The target is acylphosphatase from Halanaerobium.

Target sequence: MTVKKVQKQIFISGRVQGVGFRAFCQKQASALKIKGWVKNLKDSRVEAVIEGKETNIRQMIKKLKKGPSFARVDNLKIIDRDLTGFNNFEIKY

Starting minibinder sequence: MKTEAQRRYEAALERFLALAKRLLSRRLGEVSVTAEPDRINGEPIERVRIRAGGRERVEPIPQENVPYYLQMPEALETKLQ

Here is the predicted structure of the unmutated complex.
Amino acid sequence: MTVKKVQKQIFISGRVQGVGFRAFCQKQASALKIKGWVKNLKDSRVEAVIEGKETNIRQMIKKLKKGPSFARVDNLKIIDRDLTGFNNFEIKY
Amino acid sequence: MKTEAQRRYEAALERFLALAKRLLSRRLGEVSVTAEPDRINGEPIERVRIRAGGRERVEPIPQENVPYYLQMPEALETKLQ
């Protein structure tokens, strides 16, 4: 009965830029009803803030560990955050 | 003279615009979809201009994502919603 929503801030390291990673995140977020955003960082990492049902967030993290076909994901740094109440999932610049 | 990489990207962009037009036409009817290169915070993007029924909007699309949207039409449909 309990709807348990969480927000995670995730830093993704590896060969993760230039491989369609942000489009991959957008597809997965849509499928899992996750809101938030994703952006490329100047230090070559990808940063995502994802908010949604805890079970769906766990599935999203599994997807992020794989990434799209041409990515190589080396590490995820995951930080718990308070809820924001995002209404969409967007690619940031 | 264009490089092989530039020619390949332009072909992908042409297919991307055709895909976007197909997806949007199902919802909006007659649409026009064009693109112009630009940069946001140093990142190369396409300014994708969508015109339908006298209305217009512009969506930024990272150039790096253009070929991947061809493989993920659902993601593009969500983006252009």
């Amino acid at each position: 009965m309990t709807v348990k929503k969480v927000q995670k801030q995730i830093f993704i390291s590896g060969r993760v830029q230039g491989v369609g990673f942000r489009a991959f995140c957008q597809k997965q977020a849509s499928a899992l009803k996750i809101k938030g955003w994703v952006k490329n960082l100047k230090d070559s990492r990808v940063e995502a803030v994802i908010e949604g049902k805890e079970t769906n967030i766990r599935q999203m993290i599994k997807k992020l560990k794989k990434g799209p076909s041409f990515a190589r994901v080396d590490n995820l740094k995951i930080i718990d955050r308070d809820l924001t109440g995002f209404n969409n999932f967007e690619i940031k610049y | 003279m264009k490089t092989e990489a530039q020619r390949r990207y332009e072909a992908a962009l042409e297919r991307f615009l055709a895909l976007a037009k197909r997806l949007l036409s199902r919802r909006l009817g007659e649409v026009s979809v064009t693109a112009e290169p630009d940069r946001i915070n140093g990142e190369p993007i396409e300014r994708v201009r969508i015109r339908a029924g006298g209305r217009e909007r512009v969506e930024p699309i990272p150039q790096e994502n253009v070929p991947y949207y061809l493989q993920m039409p659902e993601a593009l449909e969500t983006k252009l919603q």

All structures and binding outcomes described here are computed predictions, with nothing measured in the lab.

Step 1 makes two substitutions in the binder, Pro62Gln in the third strand and Glu64Trp in the second helix. The starting design has no reliable placement on the target, so neither old residue has a known partner. Predicted binding is reduced. The variant is just as hard to place, and the effects of the two changes cannot be separated.

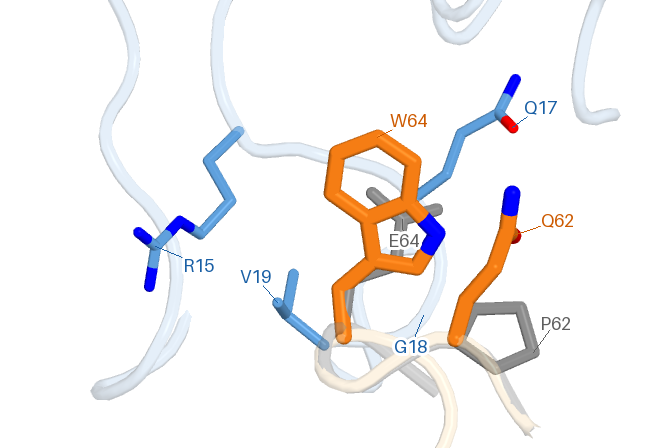
Glu64Trp and Pro62Gln near target Arg15, Gln17, Gly18 and Val19, with the old binder laid onto the new pose, old side chains in gray, new ones in orange and target residues in blue. Each close-up shows one of several predicted models, with close polar atoms joined by dashes; some don't hold up in repeat predictions, and the text doesn't count them.

Step 2 tries Tyr68Gln in the binder's second helix, where the tyrosine has no established contact. The result is a predicted loss, and the docking stays uncertain. Glutamine gives up a broad aromatic surface, which may be useful for covering the target.

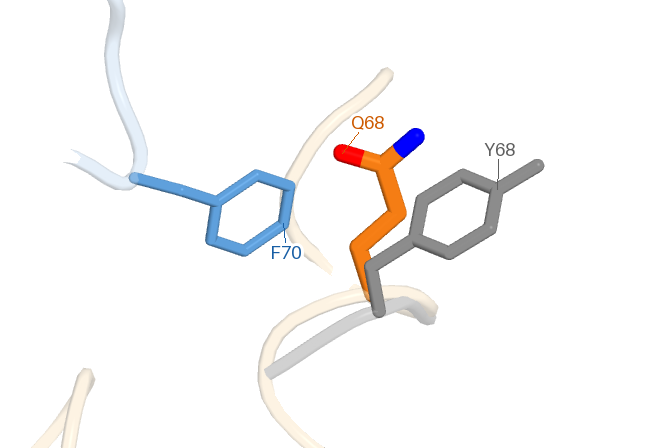
Tyr68Gln near target Phe70, with the old binder laid onto the new pose.

In step 3, Glu64Ala and Tyr69Trp replace two residues of the same helix, both without known partners. Predicted binding falls. One change removes a charge and the other enlarges a ring, but with no trustworthy pose the loss cannot be traced to either.

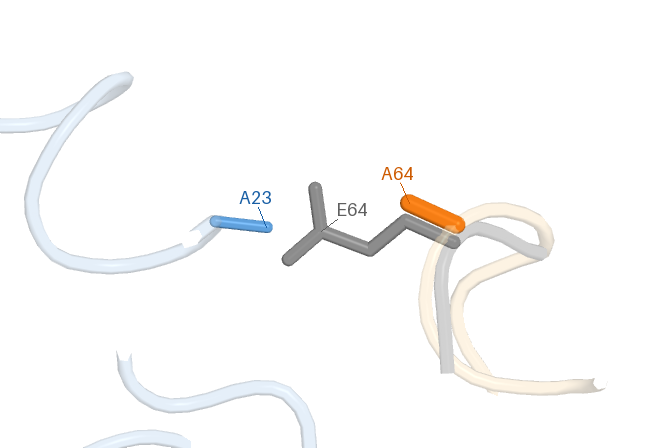
Glu64Ala near target Ala23, with the old binder laid onto the new pose.

Step 4 moves to the binder's third helix with Ala75Glu, at an alanine whose contacts are likewise unresolved. This brings a predicted loss and no clear pose. A long, charged side chain may fit poorly where a methyl group sits.

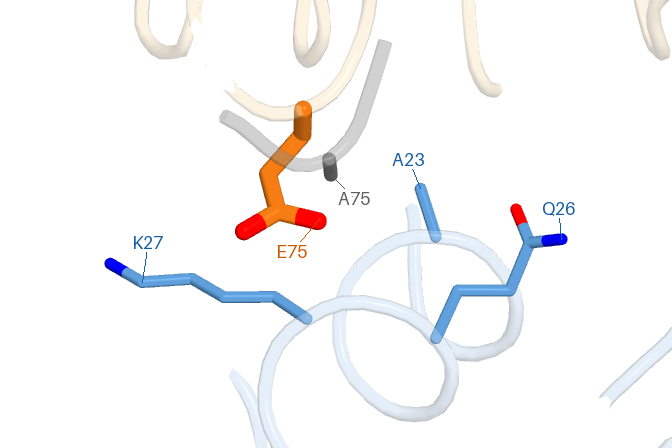
Ala75Glu with target Ala23, Gln26 and Lys27.

Step 5 is Glu43Tyr, in the binder's second strand, where the glutamate has no assigned partner. Predicted binding is reduced. The tyrosine finds no dependable contact, and losing the negative charge is one possible cause.

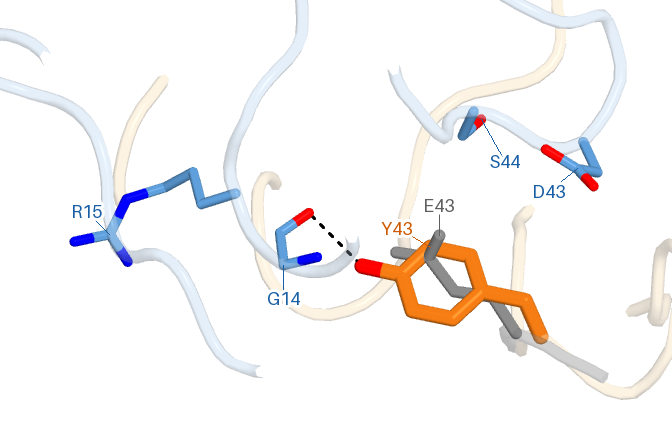
Glu43Tyr near target Gly14, Arg15, Asp43 and Ser44, with the old binder laid onto the new pose.

Step 6 pairs Asn41Val, in a binder loop, with Ala75Trp. Neither original residue can be matched to a spot on the target. Together they give a predicted loss, and the complex remains ill defined. Both larger replacements for Ala75 have now fared poorly, though here the valine could be responsible.

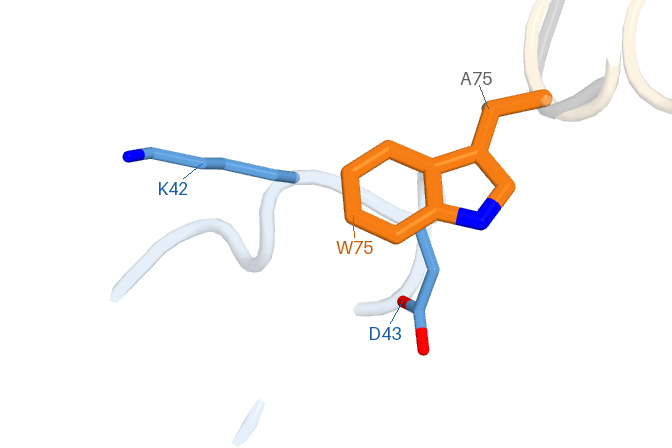
Ala75Trp near target Lys42 and Asp43, with the old binder laid onto the new pose.

Step 7 changes binder Glu64 alone, with Glu64Asn, its contacts still unknown. Predicted binding drops, and no firm pose emerges. Every variant lacking this glutamate has lost ground, which suggests that its charge or reach matters.

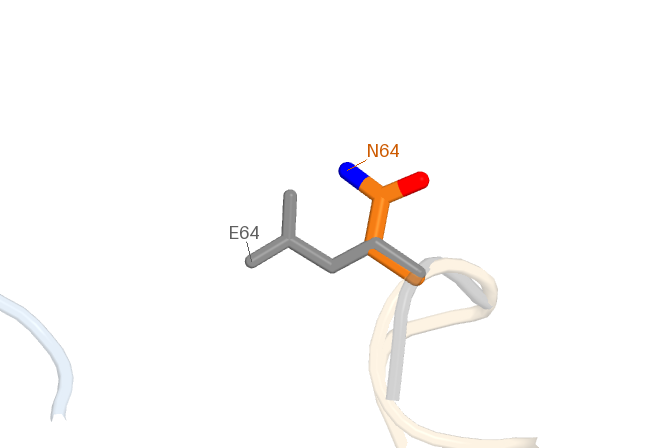
Glu64Asn, with the old binder laid onto the new pose and no target residue close enough to draw.

Step 8 combines Ile45Phe in the binder's second strand with Pro60Gln in its third, two sites with no defined partners so far. The pair reduces predicted binding. The placement is again too doubtful to show whether the bulkier ring or the polar glutamine is the problem.

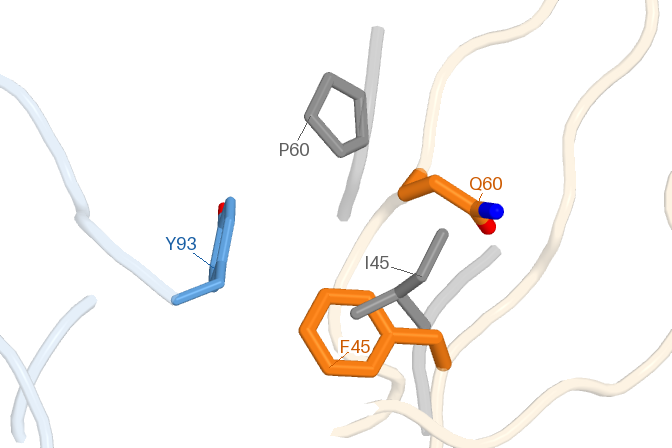
Ile45Phe and Pro60Gln with target Tyr93.

In step 9, Pro60Val alters just that proline, which has no known target contact. Predicted binding is essentially unchanged, and the pose is still uncertain. Valine is also compact and nonpolar, so it may be a fair stand-in, but it is not kept.

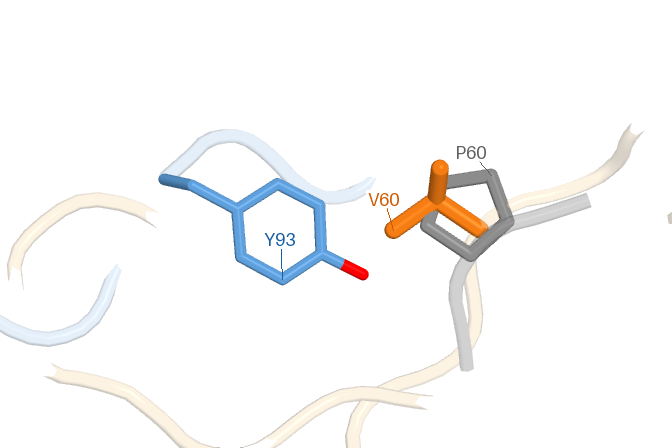
Pro60Val with target Tyr93.

Step 10 tests Ile45Leu, again with no established partner for the binder's isoleucine. A predicted loss follows, with no reliable contacts to explain it. Isoleucine branches right next to the backbone, a shape that suits strands, and leucine may serve less well for that reason. The starting design is still the running best.

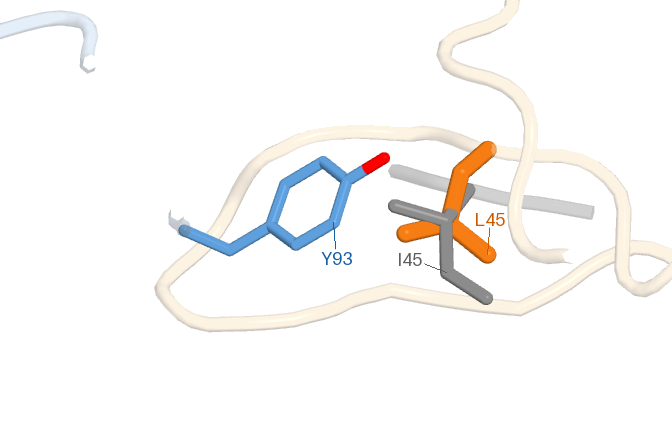
Ile45Leu with target Tyr93.

Step 11 makes Asn65Asp in the binder's second helix, where the asparagine has no assignable contact. Predicted binding is greatly improved, and this becomes the running best. The binder now has a credible pose, with Asp65 resting against target Ala23. That modest contact hardly explains so large a gain. Aspartate keeps asparagine's size while adding a negative charge, which may suit a target helix carrying Arg22 and Lys27, although Asp65 shows no salt bridge of its own.

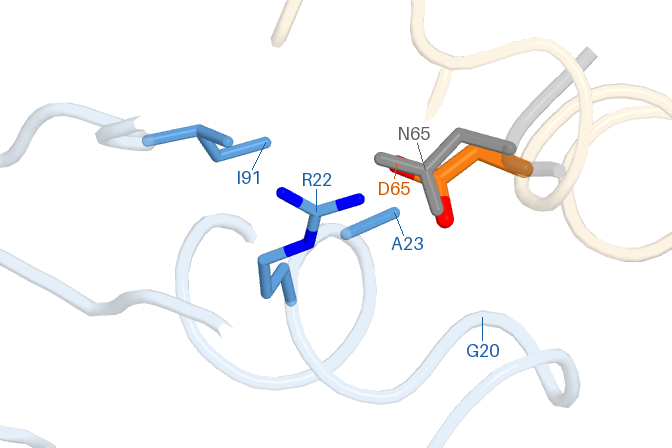
Asn65Asp with target Gly20, Arg22, Ala23 and Ile91.

Step 12 adds Met72Glu, in a binder loop where the methionine makes no lasting contact with the target. It gives a predicted gain and is carried forward. Glu72 has no consistent partner in this model either, but binder Lys79 picks up a hydrogen bond to target Gln26. The benefit may be indirect, perhaps from more negative charge near a positive surface.

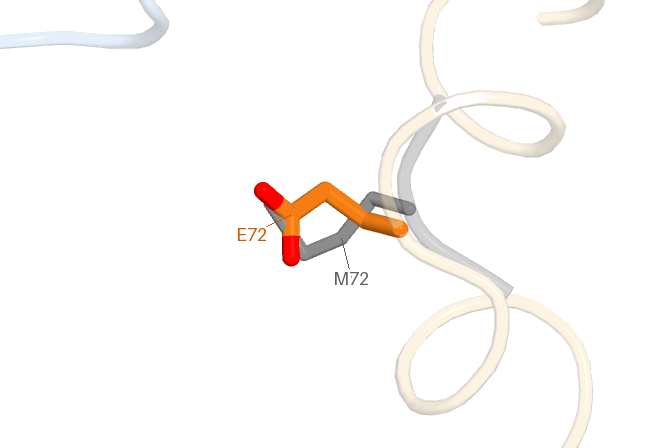
Met72Glu, with no target residue close enough to draw.

Step 13 is Ile45Val, shortening a binder side chain that now lies against target Tyr93. Predicted binding holds about level, and the running best keeps its isoleucine. Valine touches the same ring. It shares isoleucine's branching near the backbone, which leucine and phenylalanine lack, so shape may count for more than size here, though those two were tried before the pose settled.

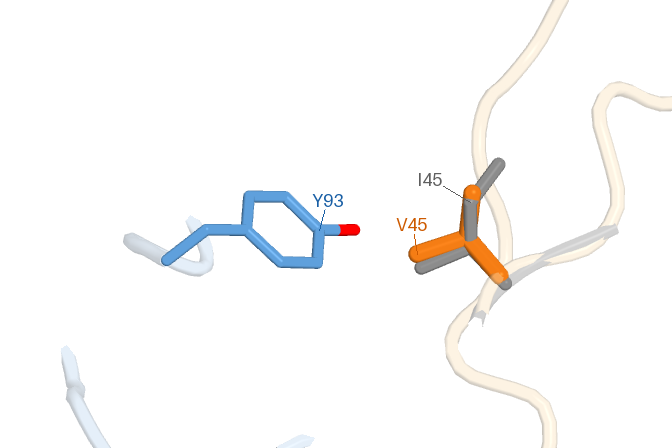
Ile45Val with target Tyr93.

Step 14 brings Asp65Leu and Lys79Asn into the binder. The aspartate sits against target Ala23, and the lysine hydrogen-bonds to target Gln26. The outcome is a large predicted loss, and the binder docks differently. Leu65 now meets target Val19 and Phe70, while Asn79 touches target Gly18, hydrogen-bonds to the backbone of Gly20 and uses its own backbone to bond with Arg22. Losing the aspartate plausibly undoes the earlier gain, though the change at 79 may contribute. New contacts in a different pose need not make up for the ones given up.

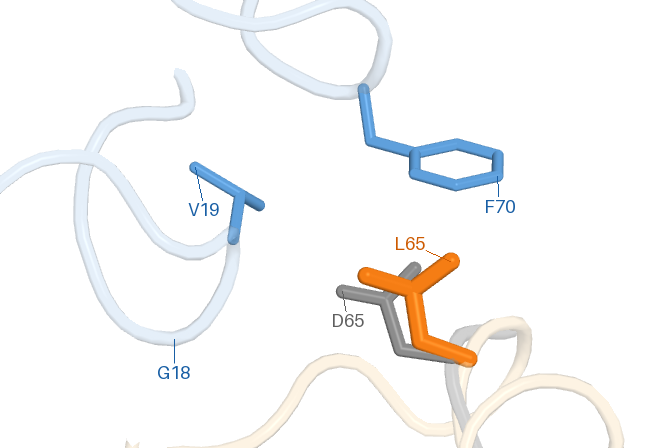
Asp65Leu near target Gly18, Val19 and Phe70, with the old binder laid onto the new pose.

Step 15 couples Ile40Val in the binder's first strand with Glu74Lys in its third helix. The isoleucine leans on target Tyr93, and the glutamate only grazes target Lys27. Predicted binding is reduced, so neither is kept. The new residues have the same partners, leaving the cause open. Valine may cover less of the ring, or the new lysine may be repelled by Lys27.

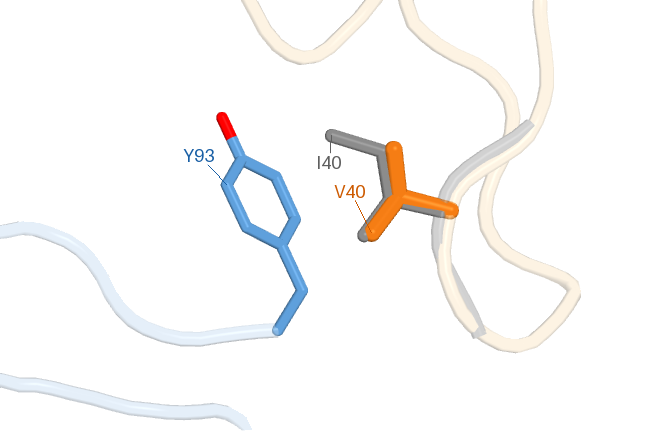
Ile40Val with target Tyr93.

Step 16 introduces Glu14Lys in the binder's first helix and Thr78Val in its third. The glutamate has no regular target contact, and the threonine brushes target Lys27 and Ser30. Predicted binding improves, and both substitutions join the running best. Lys14 still has no regular partner, whereas Val78 settles against target Gln26 and Ser30. Binder Pro60 also gains contact with target Tyr93, and the Lys79 hydrogen bond to Gln26 disappears. Swapping threonine's hydroxyl for a methyl may give a snugger fit against the target helix, but neither substitution is tested alone.

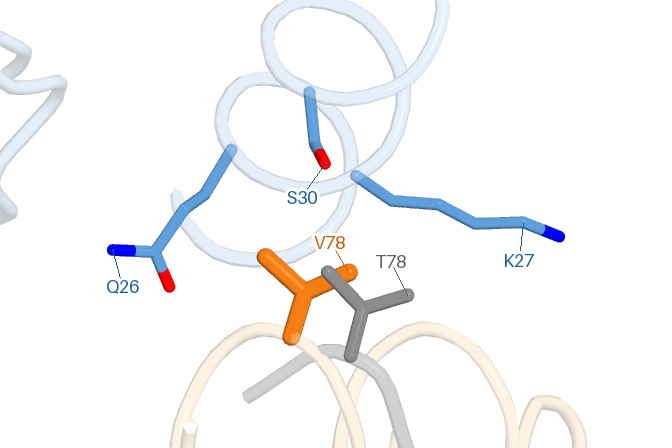
Thr78Val with target Gln26, Lys27 and Ser30.

The best design overall carries Glu14Lys, Asn65Asp, Met72Glu and Thr78Val. Its predicted binding is far better than that of the start, and its interface is modelled with confidence.

Final sequence: MKTEAQRRYEAALKRFLALAKRLLSRRLGEVSVTAEPDRINGEPIERVRIRAGGRERVEPIPQEDVPYYLQEPEALEVKLQ

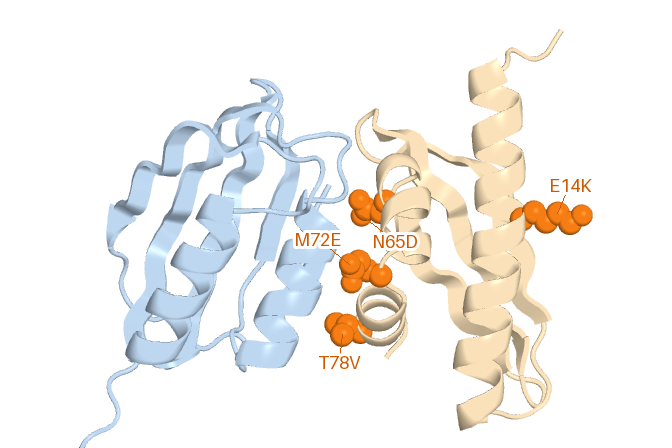
The whole final complex, with the target in pale blue, the binder in pale orange and side chains that differ from the start as orange spheres.

The predictions favor a binder that surrounds target Tyr93 with compact, nonpolar side chains. Binder Ile40, Ile45, Pro60 and Pro62 do this, helped by Glu43. Hydrogen bonds add to the grip, from binder Asn41 to the tyrosine's backbone and from the backbone of binder Pro60 to the same residue. Valine is tolerated at position 45.

Along the target helix, the models favor acidic partners for the positive residues. In the final complex, binder Glu43 and Glu64 form salt bridges with target Arg22, Glu64 also hydrogen-bonds to the backbone of target Gly18, and binder Glu72 now pairs with target Lys27. Aspartate at binder position 65 gives the largest predicted gain. Close packing completes the interface: binder Tyr68 spreads its ring over target Gly20, Ala23, Phe24 and Pro68, Tyr69 joins Asp65 against Ala23, and the small Ala75 and Val78 fit against target Lys27 and the Gln26 and Ser30 pair, respectively.

The predictions argue against removing the acids at binder positions 43, 64 and 65, giving up the ring at 68, enlarging Ala75, or placing leucine or phenylalanine at 45. Most of those warnings come from uncertain poses or paired substitutions, so they are less secure than the predicted gains from Asp65 and Glu72, each tested on its own.